# Side-chain swaps in a nanobody against a GIY-YIG protein

Target, a GIY-YIG domain-containing protein from Alphaproteobacteria: MADKPTSAGHVSPPRGLKPHHPTPNYVYLIATCDAGQTRSYVGWTTDLEKRLAAHNAGTGAKSTRGRQWRLIHSEVFKTRGEAMAREYALKKDRSARRALMHAAGLDGGSV

Starting nanobody, numbered sequentially along the chain: QVQLQESGGGLVQAGGSLRLSCAASGSISNFIVTDWDRQAPGKQRELVATIFRRGTTYYADSVKGRFTISRDNAKNTVYLQMNSLKPEDTAVYYCNALRRVRGRISEHYWGQGTQVTVSS

Modelled complex:
Amino acid sequence: MADKPTSAGHVSPPRGLKPHHPTPNYVYLIATCDAGQTRSYVGWTTDLEKRLAAHNAGTGAKSTRGRQWRLIHSEVFKTRGEAMAREYALKKDRSARRALMHAAGLDGGSV
Amino acid sequence: QVQLQESGGGLVQAGGSLRLSCAASGSISNFIVTDWDRQAPGKQRELVATIFRRGTTYYADSVKGRFTISRDNAKNTVYLQMNSLKPEDTAVYYCNALRRVRGRISEHYWGQGTQVTVSS
């Protein structure tokens, strides 16, 4: 994949308290949850909820269109650079992705 | 660590309603996502409904408009309100959650399941 869309998923600070941490950067693994063959997808985002909603709406990535997706794993990083490096590594590591799928109760399918 | 326990299942006639509860032994405020799955005899486990920490929900097409997922952080409980039940909804219903642990990484937690049987 040439680029990762950056989510515009920053939330307003909670009432009464300012956040003490910068916006988190997530690397995530999603898996299909419709009746078709199990597939997975690795990505990064600053907003897990919005990103999953985009995948399920068909506006997330070309390879995820037409399927229904659930979140099965995430990792959080302080910097965008760390998240992008981890995303790349996880995309290349089929054994790690298969292990994560099994931990989520899935058979691994097409990873 | 965190234990999940489902309750509220049982036998109900078609068209009826049930509310399932998924009680956690600890705070649910750091659950990234909580899901209800179901598994009918001889079938694959399927996702029924999802709720994210910030309130976004997702439903399988087969239950949209009939089921509602919600949570109560003060009671550390996630609910599945099931209305207009059909015999096809007969299954063991499982609660599961993805929780941040060790600062960065997430882990899955599963309940033991609760039986829902819908008679015609």

All structures and effects of swaps were computed predictions, not measurements.

## Round 1: I to L at position 32, S to R at position 106

Binder I32, in CDR1, grazed target L48, L71 and S74. In CDR3, S106 hydrogen-bonded to target H73 and paired backbones with S74. The variant was predicted to bind far more weakly than the starting design and was dropped. No reliable pose emerged, so neither swap could yet be blamed.

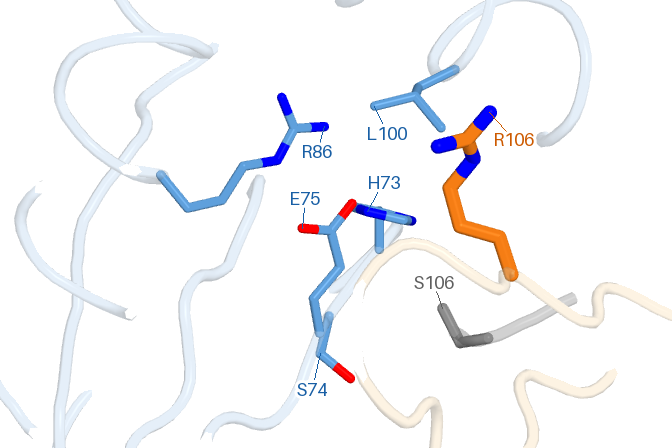
S to R at position 106 near target H73, S74 and E75, with the old side chain gray, the new one orange and target residues blue. In every panel, a dashed line is a polar contact in that particular model; a bond that most other predictions lack is treated as absent in the text.

## Round 2: L to F at position 98

Binder L98, in CDR3, rested against target strand residues L71, I72 and H73. With F, the modelled grip was much looser, and L stayed. The ring reached the same residues and new contacts formed elsewhere, but binder R100 lost target S74 and V76. The extra bulk may have displaced the loop.

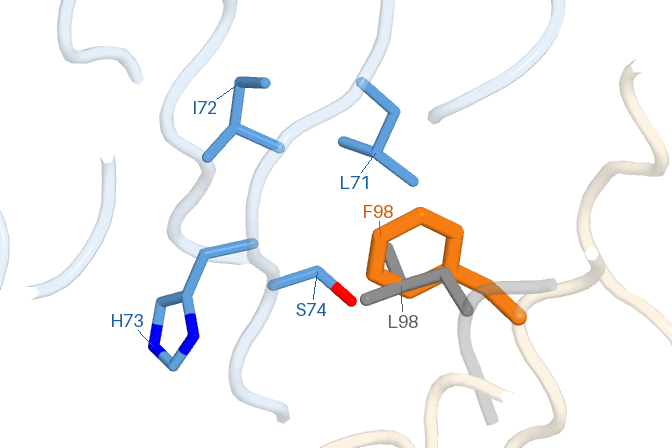
L to F at position 98, beside target L71, I72 and H73.

## Round 3: R to H at position 54, Y to F at position 58

In CDR2, binder R54 formed a salt bridge with target D47 and contacted E49, while Y58 hydrogen-bonded to target Q68. Predicted binding was on par with the current lead, which was retained. H54 lost the bridge but hydrogen-bonded to E49, and F58 lay against target helix residues L52 and A53 instead. Gains and losses may have cancelled.

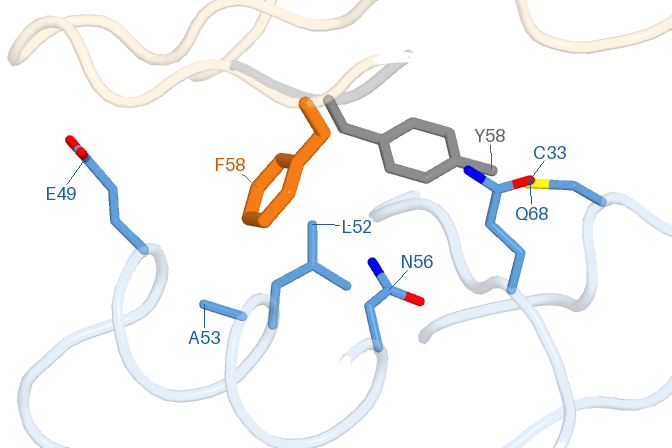
Y to F at position 58, with target L52, A53 and Q68.

## Round 4: S to R at position 106

This swap, now alone, replaced the serine bonded to target H73 and S74. The variant was expected to bind far less tightly and was discarded. Again there was no trustworthy pose, so this swap sufficed to reproduce the round 1 result. Arginine was probably too long for a spot where the backbones ran close together.

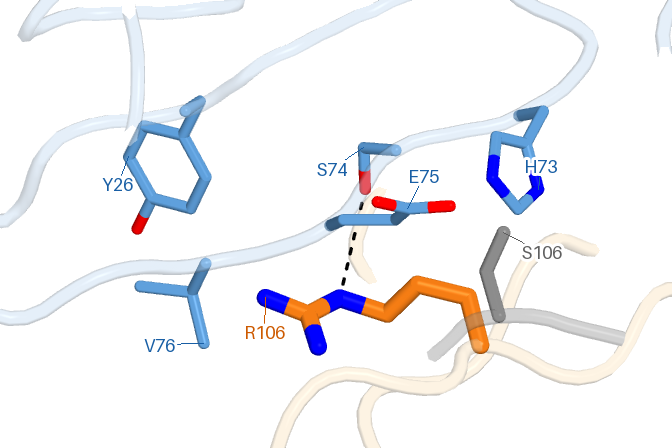
S to R at position 106, near target H73, S74 and V76.

## Round 5: I to L at position 32

Binder I32 made only glancing contact with target L48, L71 and S74. L came out weaker in the prediction and was not kept. It brushed only S74, and binder R100 traded target S74 and V76 for a hydrogen bond to Y26. Isoleucine's branching may have helped position neighbouring CDR3.

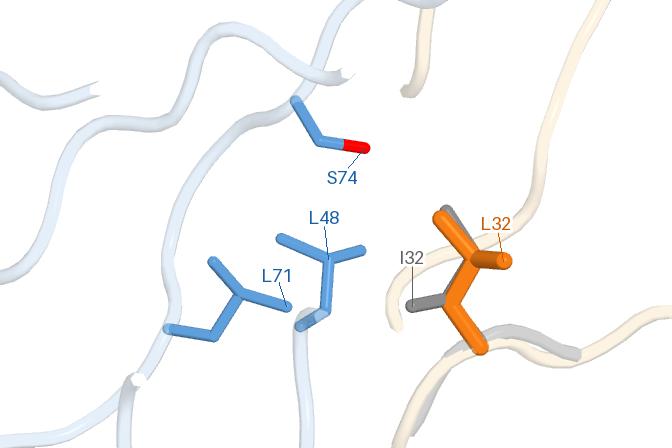
I to L at position 32, with target L48, L71 and S74.

## Round 6: G to S at position 103

Binder G103, in CDR3, skimmed target V76. With S, the binder was predicted to hold about as firmly, and G stayed. Serine was equally peripheral, suggesting room for a small side chain, although binder R100 lost its contacts with target S74 and V76.

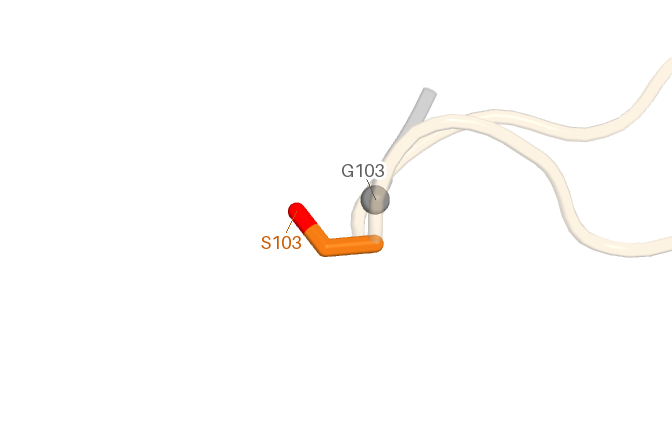
G to S at position 103, with no target residue close enough to draw.

## Round 7: R to S at position 53

Binder R53, in CDR2, had only marginal contact with target E49. Computed binding was tighter, and the variant became the current lead. Serine's contact was just as marginal, so the contacts did not explain the gain.

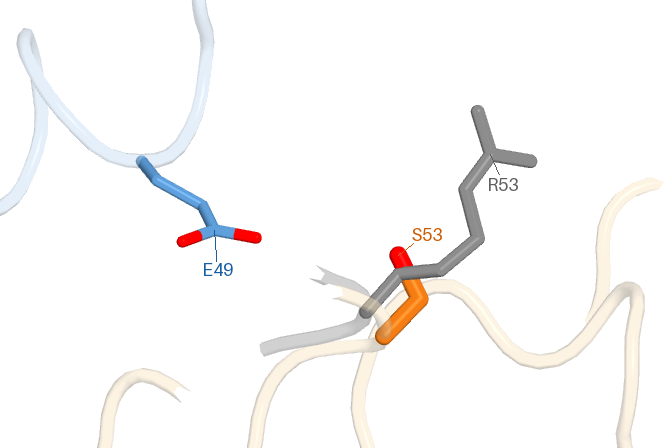
R to S at position 53, near target E49.

## Round 8: R to K at position 54, L to I at position 98

Binder R54 engaged target D47 and E49, and L98 lay along target L71 to H73. The variant was predicted to bind much less tightly than the current lead and was set aside. It had no dependable pose to inspect. Both swaps preserved chemical class, suggesting that shape mattered at one or both positions.

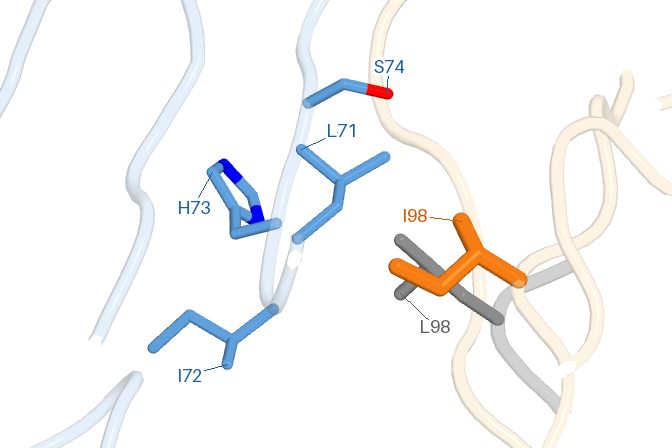
L to I at position 98, near target L71, I72 and H73.

## Round 9: D to E at position 35

Binder D35, in CDR1, formed a salt bridge with target R70. The two versions were predicted to bind about equally, so D remained. Glutamate kept the bridge, and the flexible arginine could presumably accommodate either length of acid.

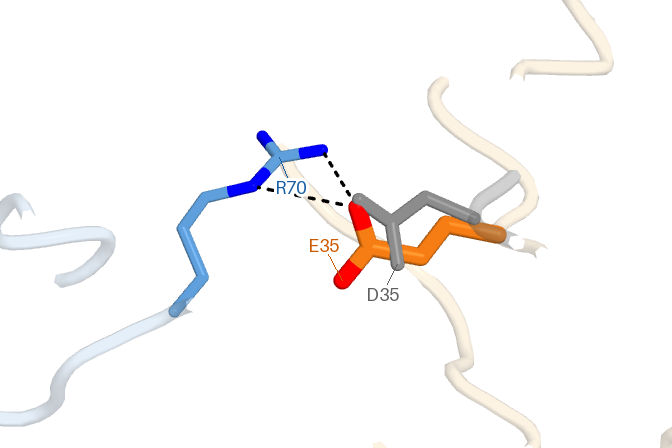
D to E at position 35, facing target R70.

## Round 10: R to Y at position 100

Binder R100 hydrogen-bonded to target S74. With Y, the modelled hold was firmer, and this became the current lead. Tyrosine kept that bond and settled against target Y26, S74 and V76, though binder L98 and R100's other loop-mate H108 each lost a contact. A flat ring probably covered this strand surface better than a flexible, charged chain.

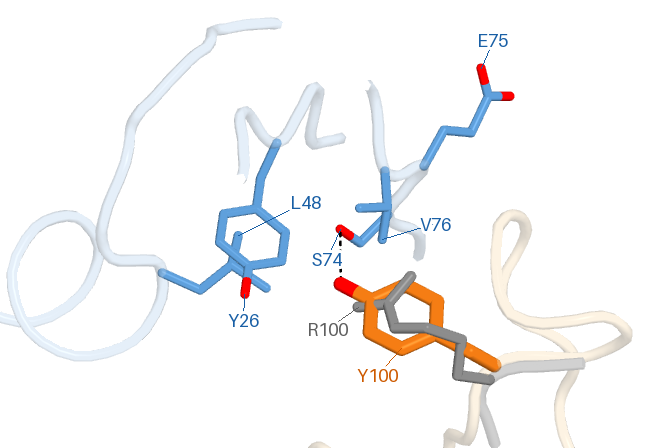
R to Y at position 100, with target Y26, S74 and V76.

## Round 11: I to P at position 105

Binder I105, in CDR3, leaned on target E75. Predicted binding was far looser, and I was retained. Proline still touched E75, but binder Y100 lost target Y26 and S74. Proline's constrained backbone may have reshaped the loop that presented the tyrosine.

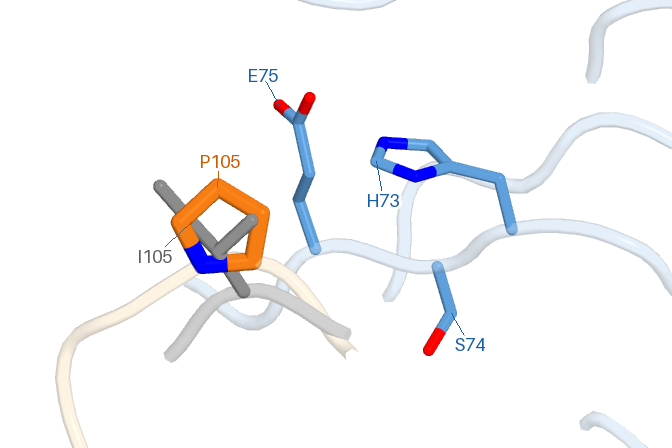
I to P at position 105, beside target H73, S74 and E75.

## Round 12: T to G at position 56, Y to Q at position 100

Binder T56, in CDR2, held target E49 through side chain and backbone, while Y100 covered target Y26, S74 and V76. The variant was expected to bind less tightly and was dropped. G56 kept only the backbone bond, binder R54 lost a salt bridge to E49, and Q100 merely brushed V76. Thinner contact at either site could have been responsible.

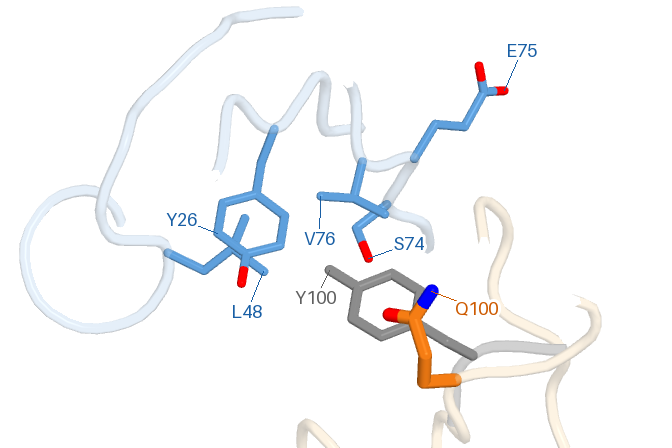
Y to Q at position 100, with target Y26, S74 and V76.

## Round 13: Y to F at position 100

Binder Y100 lay against target Y26, S74 and V76 and hydrogen-bonded to S74. Predicted binding was essentially unchanged, and Y stayed. Phenylalanine lost the hydrogen bond but covered the same residues plus target E75. The ring therefore seemed to matter more than the hydroxyl.

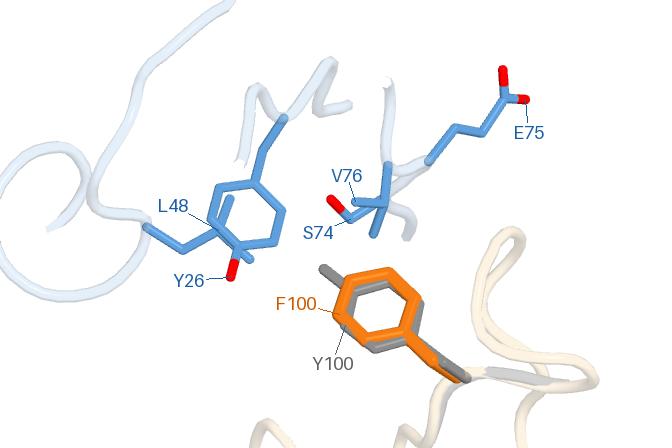
Y to F at position 100, with target Y26, S74, E75 and V76.

## Round 14: V to E at position 33

Binder V33, in CDR1, sat at the edge of contact with target L71. With E, the computed grip was much weaker, so V was kept. Glutamate pressed against L71, and binder H108 lost its packing with target I72. Placing a charge against leucine probably cost hydration without supplying a partner.

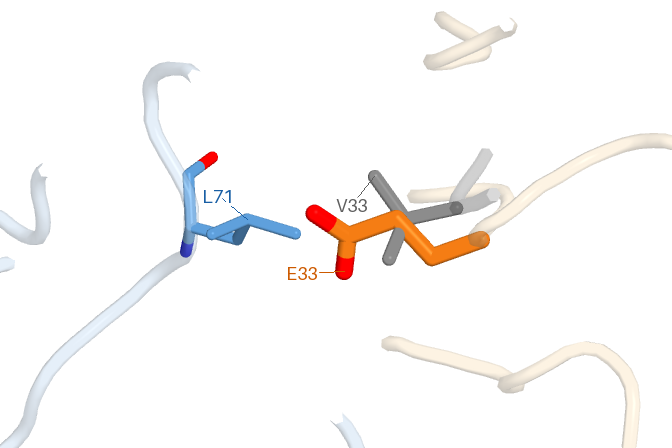
V to E at position 33, next to target L71.

## Round 15: F to M at position 52, H to R at position 108

Binder F52, in CDR2, rested on target E49 and L52. In CDR3, H108 touched target I72 and A104 and hydrogen-bonded to the I72 backbone. Predicted binding was tighter, and both swaps entered the current lead.

M52 kept the same partners, while R108 bonded to the backbones of both L71 and I72, despite approaching the like-charged target R70. Binder S53 and G55 gained hydrogen bonds to target E49, as did binder W110 to the target A103 backbone, although binder R54 lost its E49 salt bridge. The added bonds may have outweighed the costs, but neither swap was tested alone.

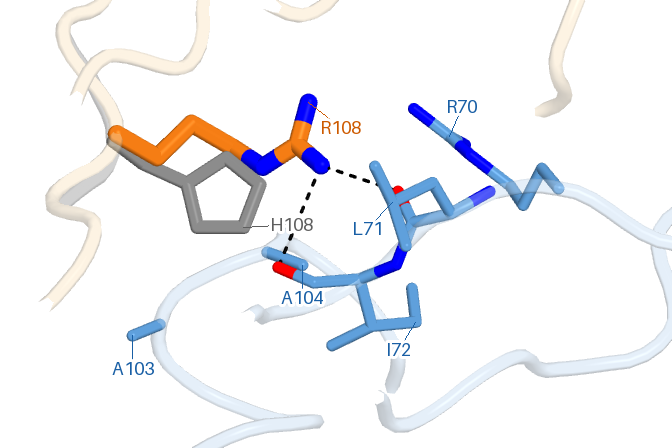
H to R at position 108, with target R70, L71, I72 and A104.

## Round 16: D to N at position 35, R to K at position 108

Binder D35 paired with target R70, and R108 bonded to the target backbone at L71 and I72. The variant was predicted to bind less tightly and was not adopted. Neutral N35 lost the salt bridge, while K108 lost the backbone bonds yet remained near the positive R70. Either change could have accounted for the decline.

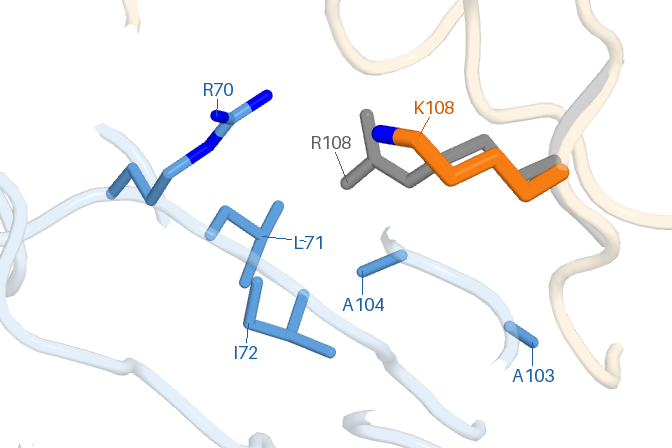
R to K at position 108, with target R70, L71, I72 and A104.

## The final design

The best design came from round 15, with a confidently modelled interface and predicted binding far stronger than at the start. It carried F to M at position 52, R to S at position 53, R to Y at position 100 and H to R at position 108.

Final sequence: QVQLQESGGGLVQAGGSLRLSCAASGSISNFIVTDWDRQAPGKQRELVATIMSRGTTYYADSVKGRFTISRDNAKNTVYLQMNSLKPEDTAVYYCNALRYVRGRISERYWGQGTQVTVSS

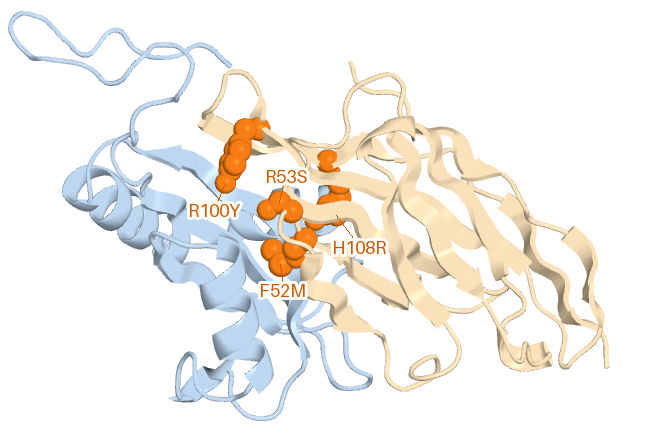
The final complex, with the target pale blue, the binder pale orange and side chains that differ from the start as orange spheres.

## What this target wants

Along the target strand from L71 to V76, the predictions favored a closely fitted CDR3: leucine at binder position 98, an aromatic ring at 100 and a small serine at 106, where the backbones paired. Arginine at 108 bonded to the target backbone, though its benefit was never separated from that of methionine at 52.

Target R70 was met by acids at binder positions 35 and 37, with D or E serving at 35. Around target D47, E49 and L52, the favored CDR2 offered a hydrophobic side chain at 52, serine at 53 and hydrogen-bonding R54 and T56.

The predictions disfavored extra bulk at binder positions 98 and 106, proline at 105, an acid at 33 facing target L71, and even leucine in place of isoleucine at 32.